Antibody recognition of a Thoeris anti-defense 2-like protein

A methionine, with its flexible and nonpolar side chain, sat where a helix gave way to a loop on the target, a Thoeris anti-defense 2-like domain-containing protein (possibly one domain of it). The binder was an antibody Fv. Every structure and outcome described here was computed, and none was measured.

Target sequence: MRFEDALAALKMGDAVARSGWNGTGMFIVLMPALYLPPFNTQDTARKVNDRTAKWIGKDTPLDCQPYIAMFTAQKQWQPGWVASQADLLADDWVVVPVEA

Starting heavy and light chains: VH: EVQLQESGPSLVKPSQTLSLTCSVTGDSITSLGWSWIRKFPGNKLEYMGYIDWSGETFYHPSLKSRISITRDTSKNQHYLQLSSVTTEDTATYYCANNNFTYWGEGTLVTVSA VL: DIVLTQSPATLSVTPGDSVSLSCRASQSVSELFHWYQQKSHESPRLLIKYVSIRLSGIPSRFSGSGSGTDFTLSINSVETEDFGMYFCQQSYNEAATFGGGTKLEIK

Predicted complex (target, then binder):
Amino acid sequence: MRFEDALAALKMGDAVARSGWNGTGMFIVLMPALYLPPFNTQDTARKVNDRTAKWIGKDTPLDCQPYIAMFTAQKQWQPGWVASQADLLADDWVVVPVEA
Amino acid sequence: EVQLQESGPSLVKPSQTLSLTCSVTGDSITSLGWSWIRKFPGNKLEYMGYIDWSGETFYHPSLKSRISITRDTSKNQHYLQLSSVTTEDTATYYCANNNFTYWGEGTLVTVSA
Amino acid sequence: DIVLTQSPATLSVTPGDSVSLSCRASQSVSELFHWYQQKSHESPRLLIKYVSIRLSGIPSRFSGSGSGTDFTLSINSVETEDFGMYFCQQSYNEAATFGGGTKLEIK
């Protein structure tokens, strides 16, 4: 499929890859926006951790815009995947079955 | 796992506003988009609209003047409001996630005087 | 609106038969096309997404094919648990639409 259709699938929460990545296990996903209360917030596990609080402050929430991330061939997440012009113009995009 | 449960009145009078709640367990409402679908008598399915991860909405054009979808992330719930209902709005209402892998059990809403 | 026309409306078969359900779109929907099952008193269940991708837990006797405007759901050797309604759906545009359904019933 073309990238515009792959982008529609990303927005629906599905993972996509180029077939030309040839079984590397690479795929991209749309990571949704995330809000976490500040590290100093009481009585919730869903808050900024101490590692992040070191950089943003203990009283600062984490307020993340959405981004596209790649799962790399090295089985690591790369936040902030950037499409090349070749990626945007490609027609070999496919939906990848990634189960929770 | 993700589970969805619809709740609200089963009977609504014409001209009133139909209000339904979808409660989500096992996932955060802010991590995915959420949709409302209804099934009419006679087995016709109609996609009503969605609210996405950013809080932006899409409404089917046939309903756009009467529909509102909102959410409360602190309660992990999203809501359907359909104003000015008629007997033609009698249906089973479902909530689902945006890729439709999880559906609620559905709730029958009858619009009758 | 994109109209999805499913045929036949009813399909009566004996367990063990192989069947094909058709869905035709009024315009191309690319590969943004999906199949659902709904049994009596149950919610719809997504079987196949993006034409041919079977969801986890869906038996391999279900398969999907097609492109553009013409799509087929195939059930190889129908089992008694497969009887019920089958719906197609397009997600090509935000005004997503469903087909009218095909009822799969025991002969």

Numbering ran sequentially along each chain and followed no antibody scheme. At the start, heavy Asn98 and Asn99 lay against that methionine, target Met12, while heavy Trp53 covered target Leu30, Pro32, Ala33 and Pro66. The light chain met target Asp5, Ala9, Asp14 and Val95. In each round, a script applied replacements to the running best, initially the starting design.

1. The first round changed heavy phenylalanine 100 to tyrosine and light tyrosine 50 to lysine. Phe100, in CDR-H3, had grazed target Met12; Tyr50, in CDR-L2, had rested against target Ala9, Asp14 and Val95 and hydrogen-bonded to Asp14. The variant underperformed the running best in silico by a wide margin and could not be placed reliably on the target. Lysine might complement Asp14, but probably could not reproduce a ring's nonpolar contacts.

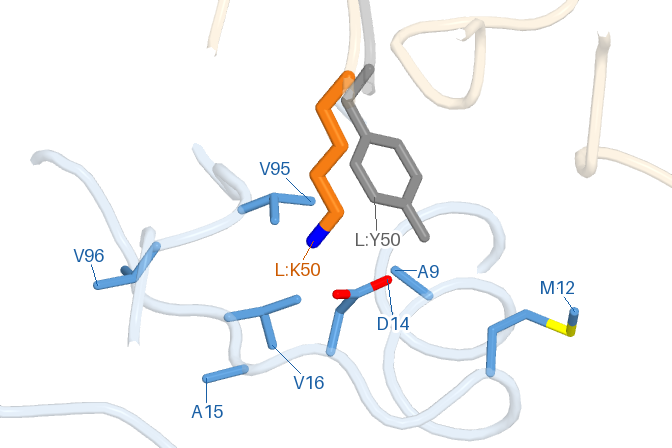
Light tyrosine 50 to lysine, overlaid on the earlier pose near target Ala9, Asp14 and Val95, with the old side chain gray, the new one orange and target residues blue. Throughout, dashed lines are the polar contacts of just the one model drawn; some don't hold up in repeat predictions, and the text doesn't count them.

2. Heavy serine 28 to isoleucine was paired with light tyrosine 50 to glutamine. Ser28, in CDR-H1, had brushed target Arg46, and Tyr50 had spanned Ala9, Asp14 and Val95. In silico, the pair fell far short, leaving the binding mode uncertain. Glutamine can donate a hydrogen bond but lacks a broad aromatic face, which may have mattered.

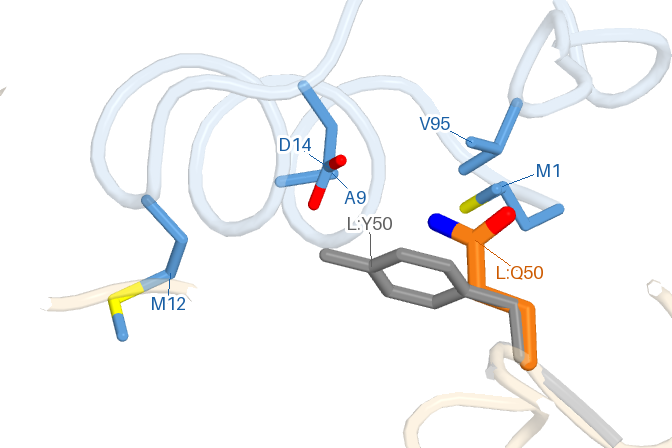
Light tyrosine 50 to glutamine, overlaid on the earlier pose near target Ala9, Asp14 and Val95.

3. This round changed heavy serine 31 to valine, at a slight contact with target Pro32, and light tyrosine 50 to serine, at the hydrogen bond to Asp14. The design underperformed in silico, and no dependable complex emerged. Serine retained a hydroxyl, but was presumably too short to reach as tyrosine had.

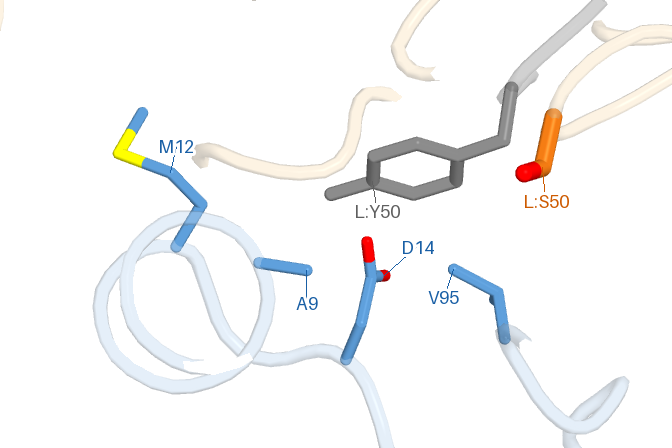
Light tyrosine 50 to serine, with target Ala9, Met12, Asp14 and Val95.

4. The replacements were light phenylalanine 33 to leucine in CDR-L1 and light alanine 95 to proline in CDR-L3. Neither original residue had consistently touched the target. A large underperformance in silico followed, with no trustworthy placement. Contacts did not explain it; altered loop shape was one possibility.

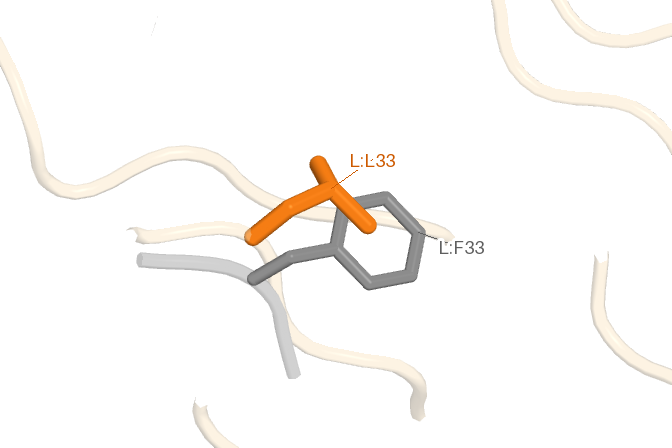
Light phenylalanine 33 to leucine, with no target residue near enough to draw.

5. Light leucine 32 to phenylalanine accompanied light tyrosine 50 to proline. Leu32 had leaned on target Asp5, and Tyr50 on Ala9, Asp14 and Val95. The combination underperformed heavily in silico, and its orientation was unresolved. Phenylalanine may have crowded the helix, while proline offered neither tyrosine's reach nor its hydroxyl.

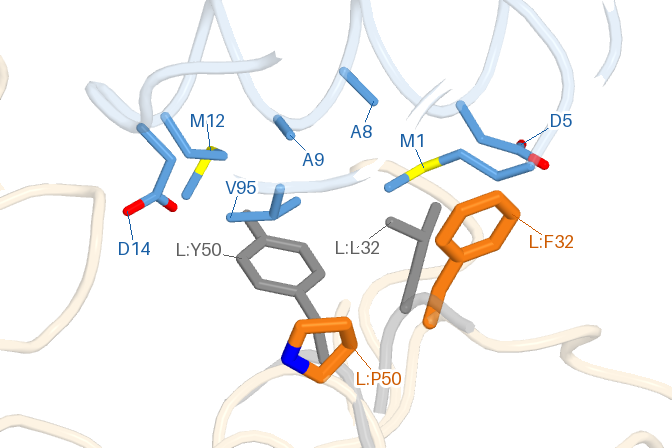
Light leucine 32 to phenylalanine and tyrosine 50 to proline, overlaid on the earlier pose near target Asp5, Ala8, Ala9 and Asp14.

6. Next came heavy asparagine 99 to tyrosine and light serine 56 to asparagine. Asn99 had adjoined target Met12, whereas Ser56 had made no lasting contact. The running best far outperformed this variant in silico, and no convincing complex formed. A large ring may not have fitted so close to Met12.

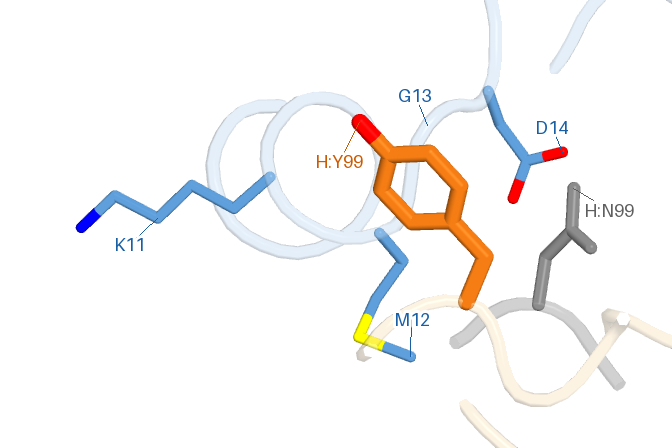
Heavy asparagine 99 to tyrosine, with target Lys11, Met12, Gly13 and Asp14.

7. Heavy threonine 30 to arginine and light leucine 32 to lysine altered residues that had, respectively, skimmed target Pro32 and rested on Asp5. The result underperformed in silico, with its position on the target in doubt. Arginine may have been repelled by target Arg46, and lysine may have fitted less well than leucine despite the nearby acid.

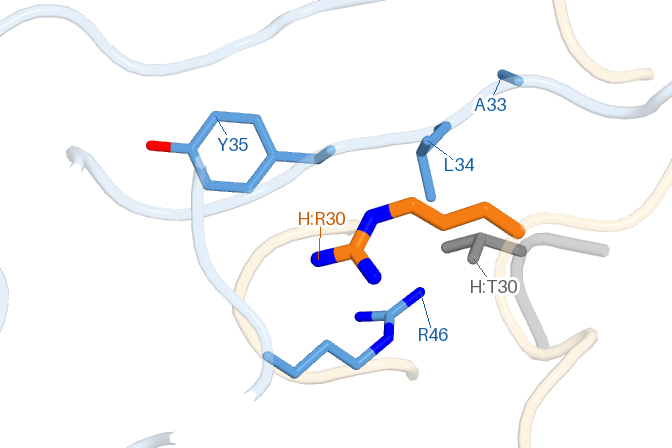
Heavy threonine 30 to arginine, with target Ala33, Leu34, Tyr35 and Arg46.

8. Light serine 30 to leucine was combined with light tyrosine 92 to serine. Ser30 had hydrogen-bonded to target Asp5, which Tyr92 only grazed. In silico the design underperformed severely and yielded no reliable arrangement. Leucine's side chain cannot donate a hydrogen bond, a plausible cost beside a carboxylate.

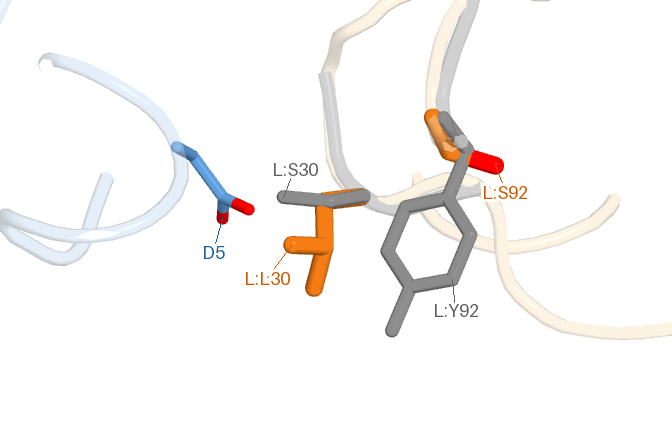
Light serine 30 to leucine and tyrosine 92 to serine, overlaid on the earlier pose beside target Asp5.

9. Light isoleucine 53 to valine, at a contact with target Val95, joined light tyrosine 92 to serine, at the fringe of Asp5. The variant roughly matched the running best in silico and was not retained. Neither new residue kept a persistent contact, although light Leu32 gained one with target Ala8. Both lost contacts therefore seemed minor, casting suspicion on the Ser30 replacement in round 8.

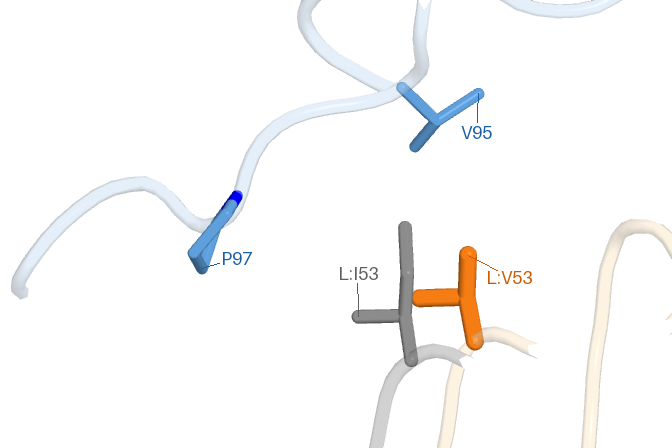
Light isoleucine 53 to valine, with target Val95 and Pro97.

10. This round changed heavy serine 31 to glycine and light serine 30 to glutamate. The former had lightly touched target Pro32; the latter had hydrogen-bonded to Asp5. The pair underperformed greatly in silico and gave no credible docking. Like leucine, glutamate removed the hydroxyl donor, and it probably also repelled Asp5.

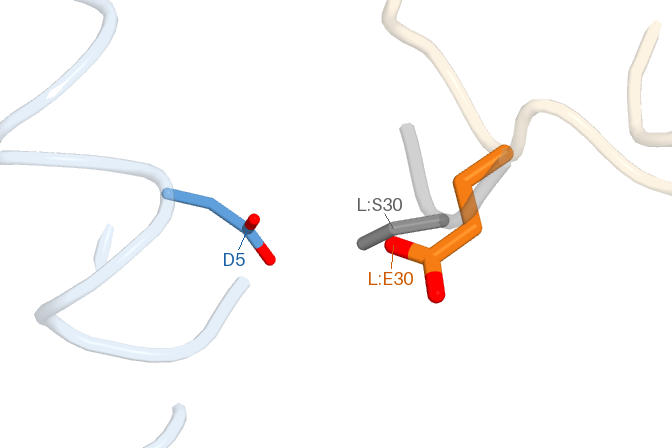
Light serine 30 to glutamate, beside target Asp5.

11. Heavy phenylalanine 100 to glycine came with light leucine 32 to asparagine. Phe100 had brushed target Met12, and Leu32 had lain against Asp5. Underperformance in silico was again large, and the complex was poorly defined. Both replacements removed nonpolar surface, and glycine may also have loosened CDR-H3.

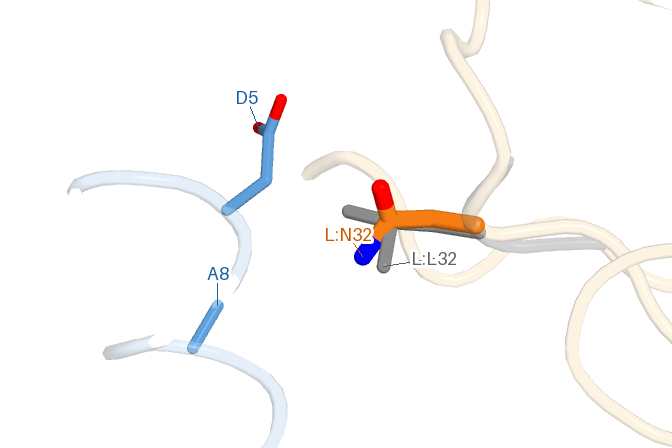
Light leucine 32 to asparagine, with target Asp5 and Ala8.

12. The script changed heavy serine 28 to asparagine, at the edge of target Arg46, and light tyrosine 50 to aspartate, over Ala9, Asp14 and Val95. The variant lagged far behind in silico, without a settled binding mode. Aspartate lacked the ring and brought a negative charge toward Asp14, both likely liabilities.

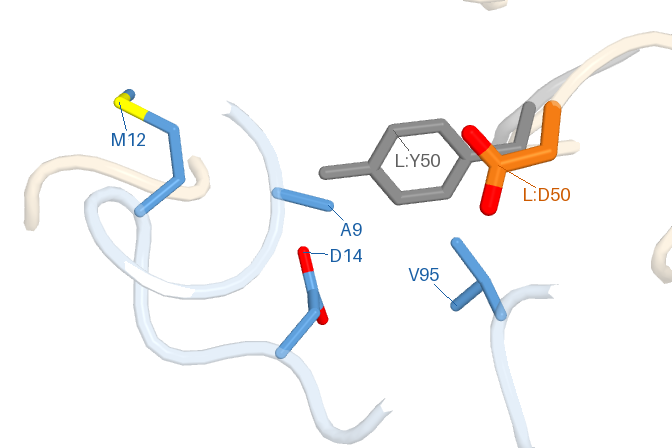
Light tyrosine 50 to aspartate, overlaid on the earlier pose near target Ala9, Asp14 and Val95.

13. Heavy glycine 33 to phenylalanine was made at a CDR-H1 position with no regular target contact. It outperformed the running best in silico and was carried forward. The ring only skimmed target Lys11 and Met12, but heavy Asn98 gained a hydrogen bond to the Met12 backbone and heavy Phe100 settled against Met12. This lone replacement probably helped by filling space and seating CDR-H3 more closely.

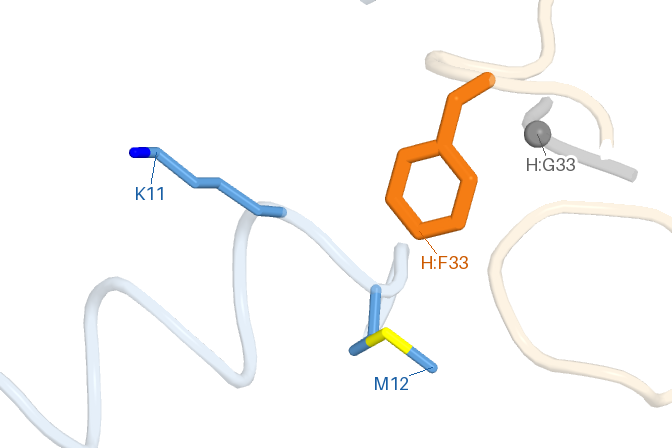
Heavy glycine 33 to phenylalanine, with target Lys11 and Met12.

14. Heavy isoleucine 29 to glutamate was paired with heavy asparagine 98 to serine. Ile29 had lacked a stable contact, while Asn98 by then hydrogen-bonded to the backbone of target Lys11 and Met12. In silico, the pair outperformed the running best, and both replacements were kept. Glu29 formed a salt bridge with target Arg46, Ser98 preserved the bond to Met12, and heavy Asn99 gained a backbone-to-backbone hydrogen bond with Met12. Charge pairing, a closer approach allowed by the smaller serine, or both could have accounted for the gain.

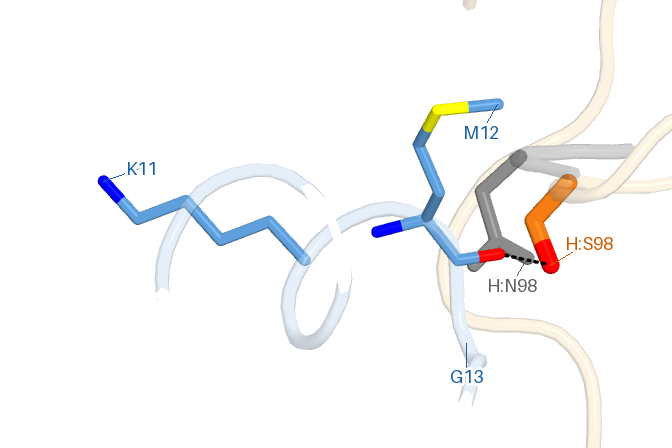
Heavy asparagine 98 to serine, with target Lys11, Met12 and Gly13.

15. In CDR-L3, light serine 91 to threonine accompanied light tyrosine 92 to lysine. Ser91 had rested against target Met12, and Tyr92 had scarcely reached Asp5. This design outperformed the running best in silico and succeeded it, carrying both replacements. Thr91 still contacted Met12, and Lys92 formed a salt bridge with Asp5. The added methyl group and the complementary charge each seemed suited to their partners, but their contributions were not separated.

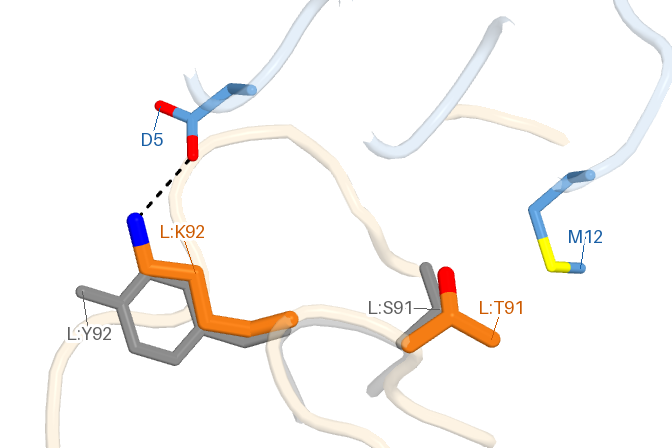
Light serine 91 to threonine and tyrosine 92 to lysine, with target Asp5 and Met12.

16. Light tyrosine 50 to methionine and light lysine 92 to asparagine altered the contact with target Ala9, Asp14 and Val95 and the salt bridge to Asp5. The variant underperformed sharply in silico and could not be positioned with confidence. Methionine was nonpolar but lacked tyrosine's flat ring and hydroxyl, and asparagine had no charge; either loss may have contributed.

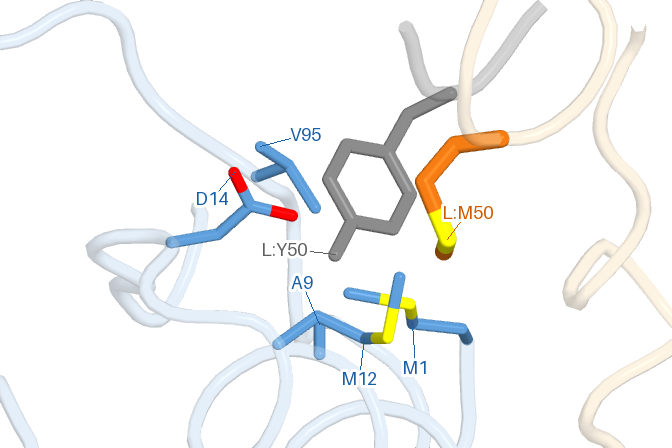
Light tyrosine 50 to methionine, with target Ala9, Met12, Asp14 and Val95.

17. Light lysine 49 to serine changed a framework residue that had formed a salt bridge with target Asp14. Performance in silico was about level, so Lys49 stayed. Ser49 made no sustained contact, while heavy Ser98 drew against Met12. The salt bridge appeared dispensable, perhaps because light Tyr50 also supplied a partner for Asp14.

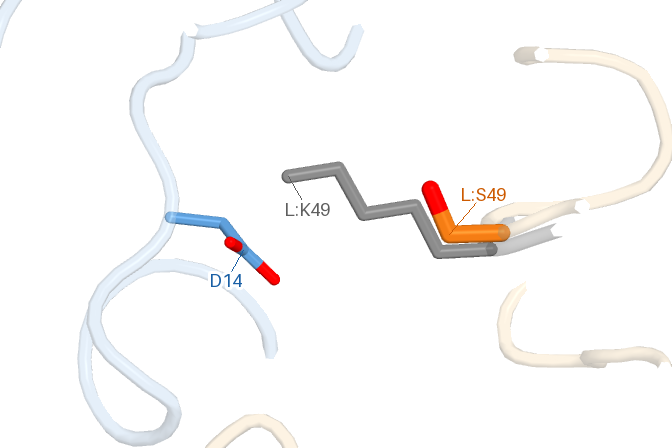
Light lysine 49 to serine, beside target Asp14.

The overall best was the design from round 15, carrying heavy Glu29, Phe33 and Ser98 and light Thr91 and Lys92. It far outperformed the start in silico, although its predicted interface was only moderately confident.

Final heavy and light chains: VH: EVQLQESGPSLVKPSQTLSLTCSVTGDSETSLFWSWIRKFPGNKLEYMGYIDWSGETFYHPSLKSRISITRDTSKNQHYLQLSSVTTEDTATYYCANSNFTYWGEGTLVTVSA VL: DIVLTQSPATLSVTPGDSVSLSCRASQSVSELFHWYQQKSHESPRLLIKYVSIRLSGIPSRFSGSGSGTDFTLSINSVETEDFGMYFCQQTKNEAATFGGGTKLEIK

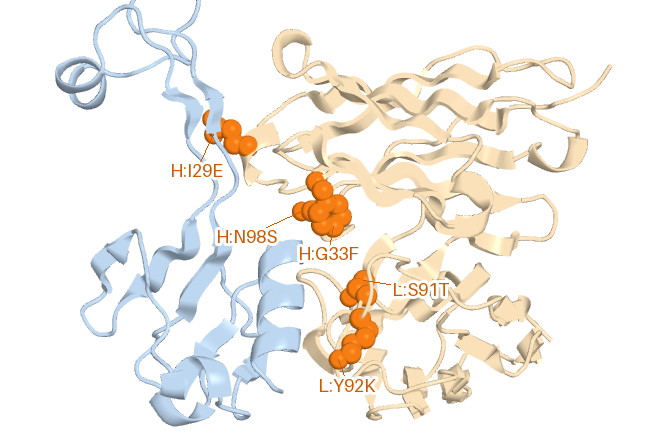
The final complex, with the target pale blue, the binder pale orange and side chains differing from the start as orange spheres.

The predictions favored a binder that surrounded target Met12. Aromatic side chains at heavy 33 and 100, with heavy Asn99 and light Thr91, lay against it, while heavy Ser98 and the main chain of Asn99 hydrogen-bonded to its backbone. Nearby, heavy Leu32 and Trp53, neither of them varied, covered the largely nonpolar patch of target Leu30, Pro32, Ala33 and Pro66.

Around that center, the predictions favored an acid at heavy 29 for target Arg46 and, for target Asp5, a small hydrogen-bond donor at light 30, leucine at light 32 and a base at light 92. Tyrosine at light 50 combined nonpolar contact with a hydrogen bond to Asp14. Every variant lacking it underperformed in silico, though each carried a second replacement. Light 49 and 53 appeared more tolerant. With the same caution about paired replacements, the predictions argued against acids facing Asp5 or Asp14, a large ring at heavy 99, and giving up light Tyr50, Ser30 or Leu32 or heavy Phe100.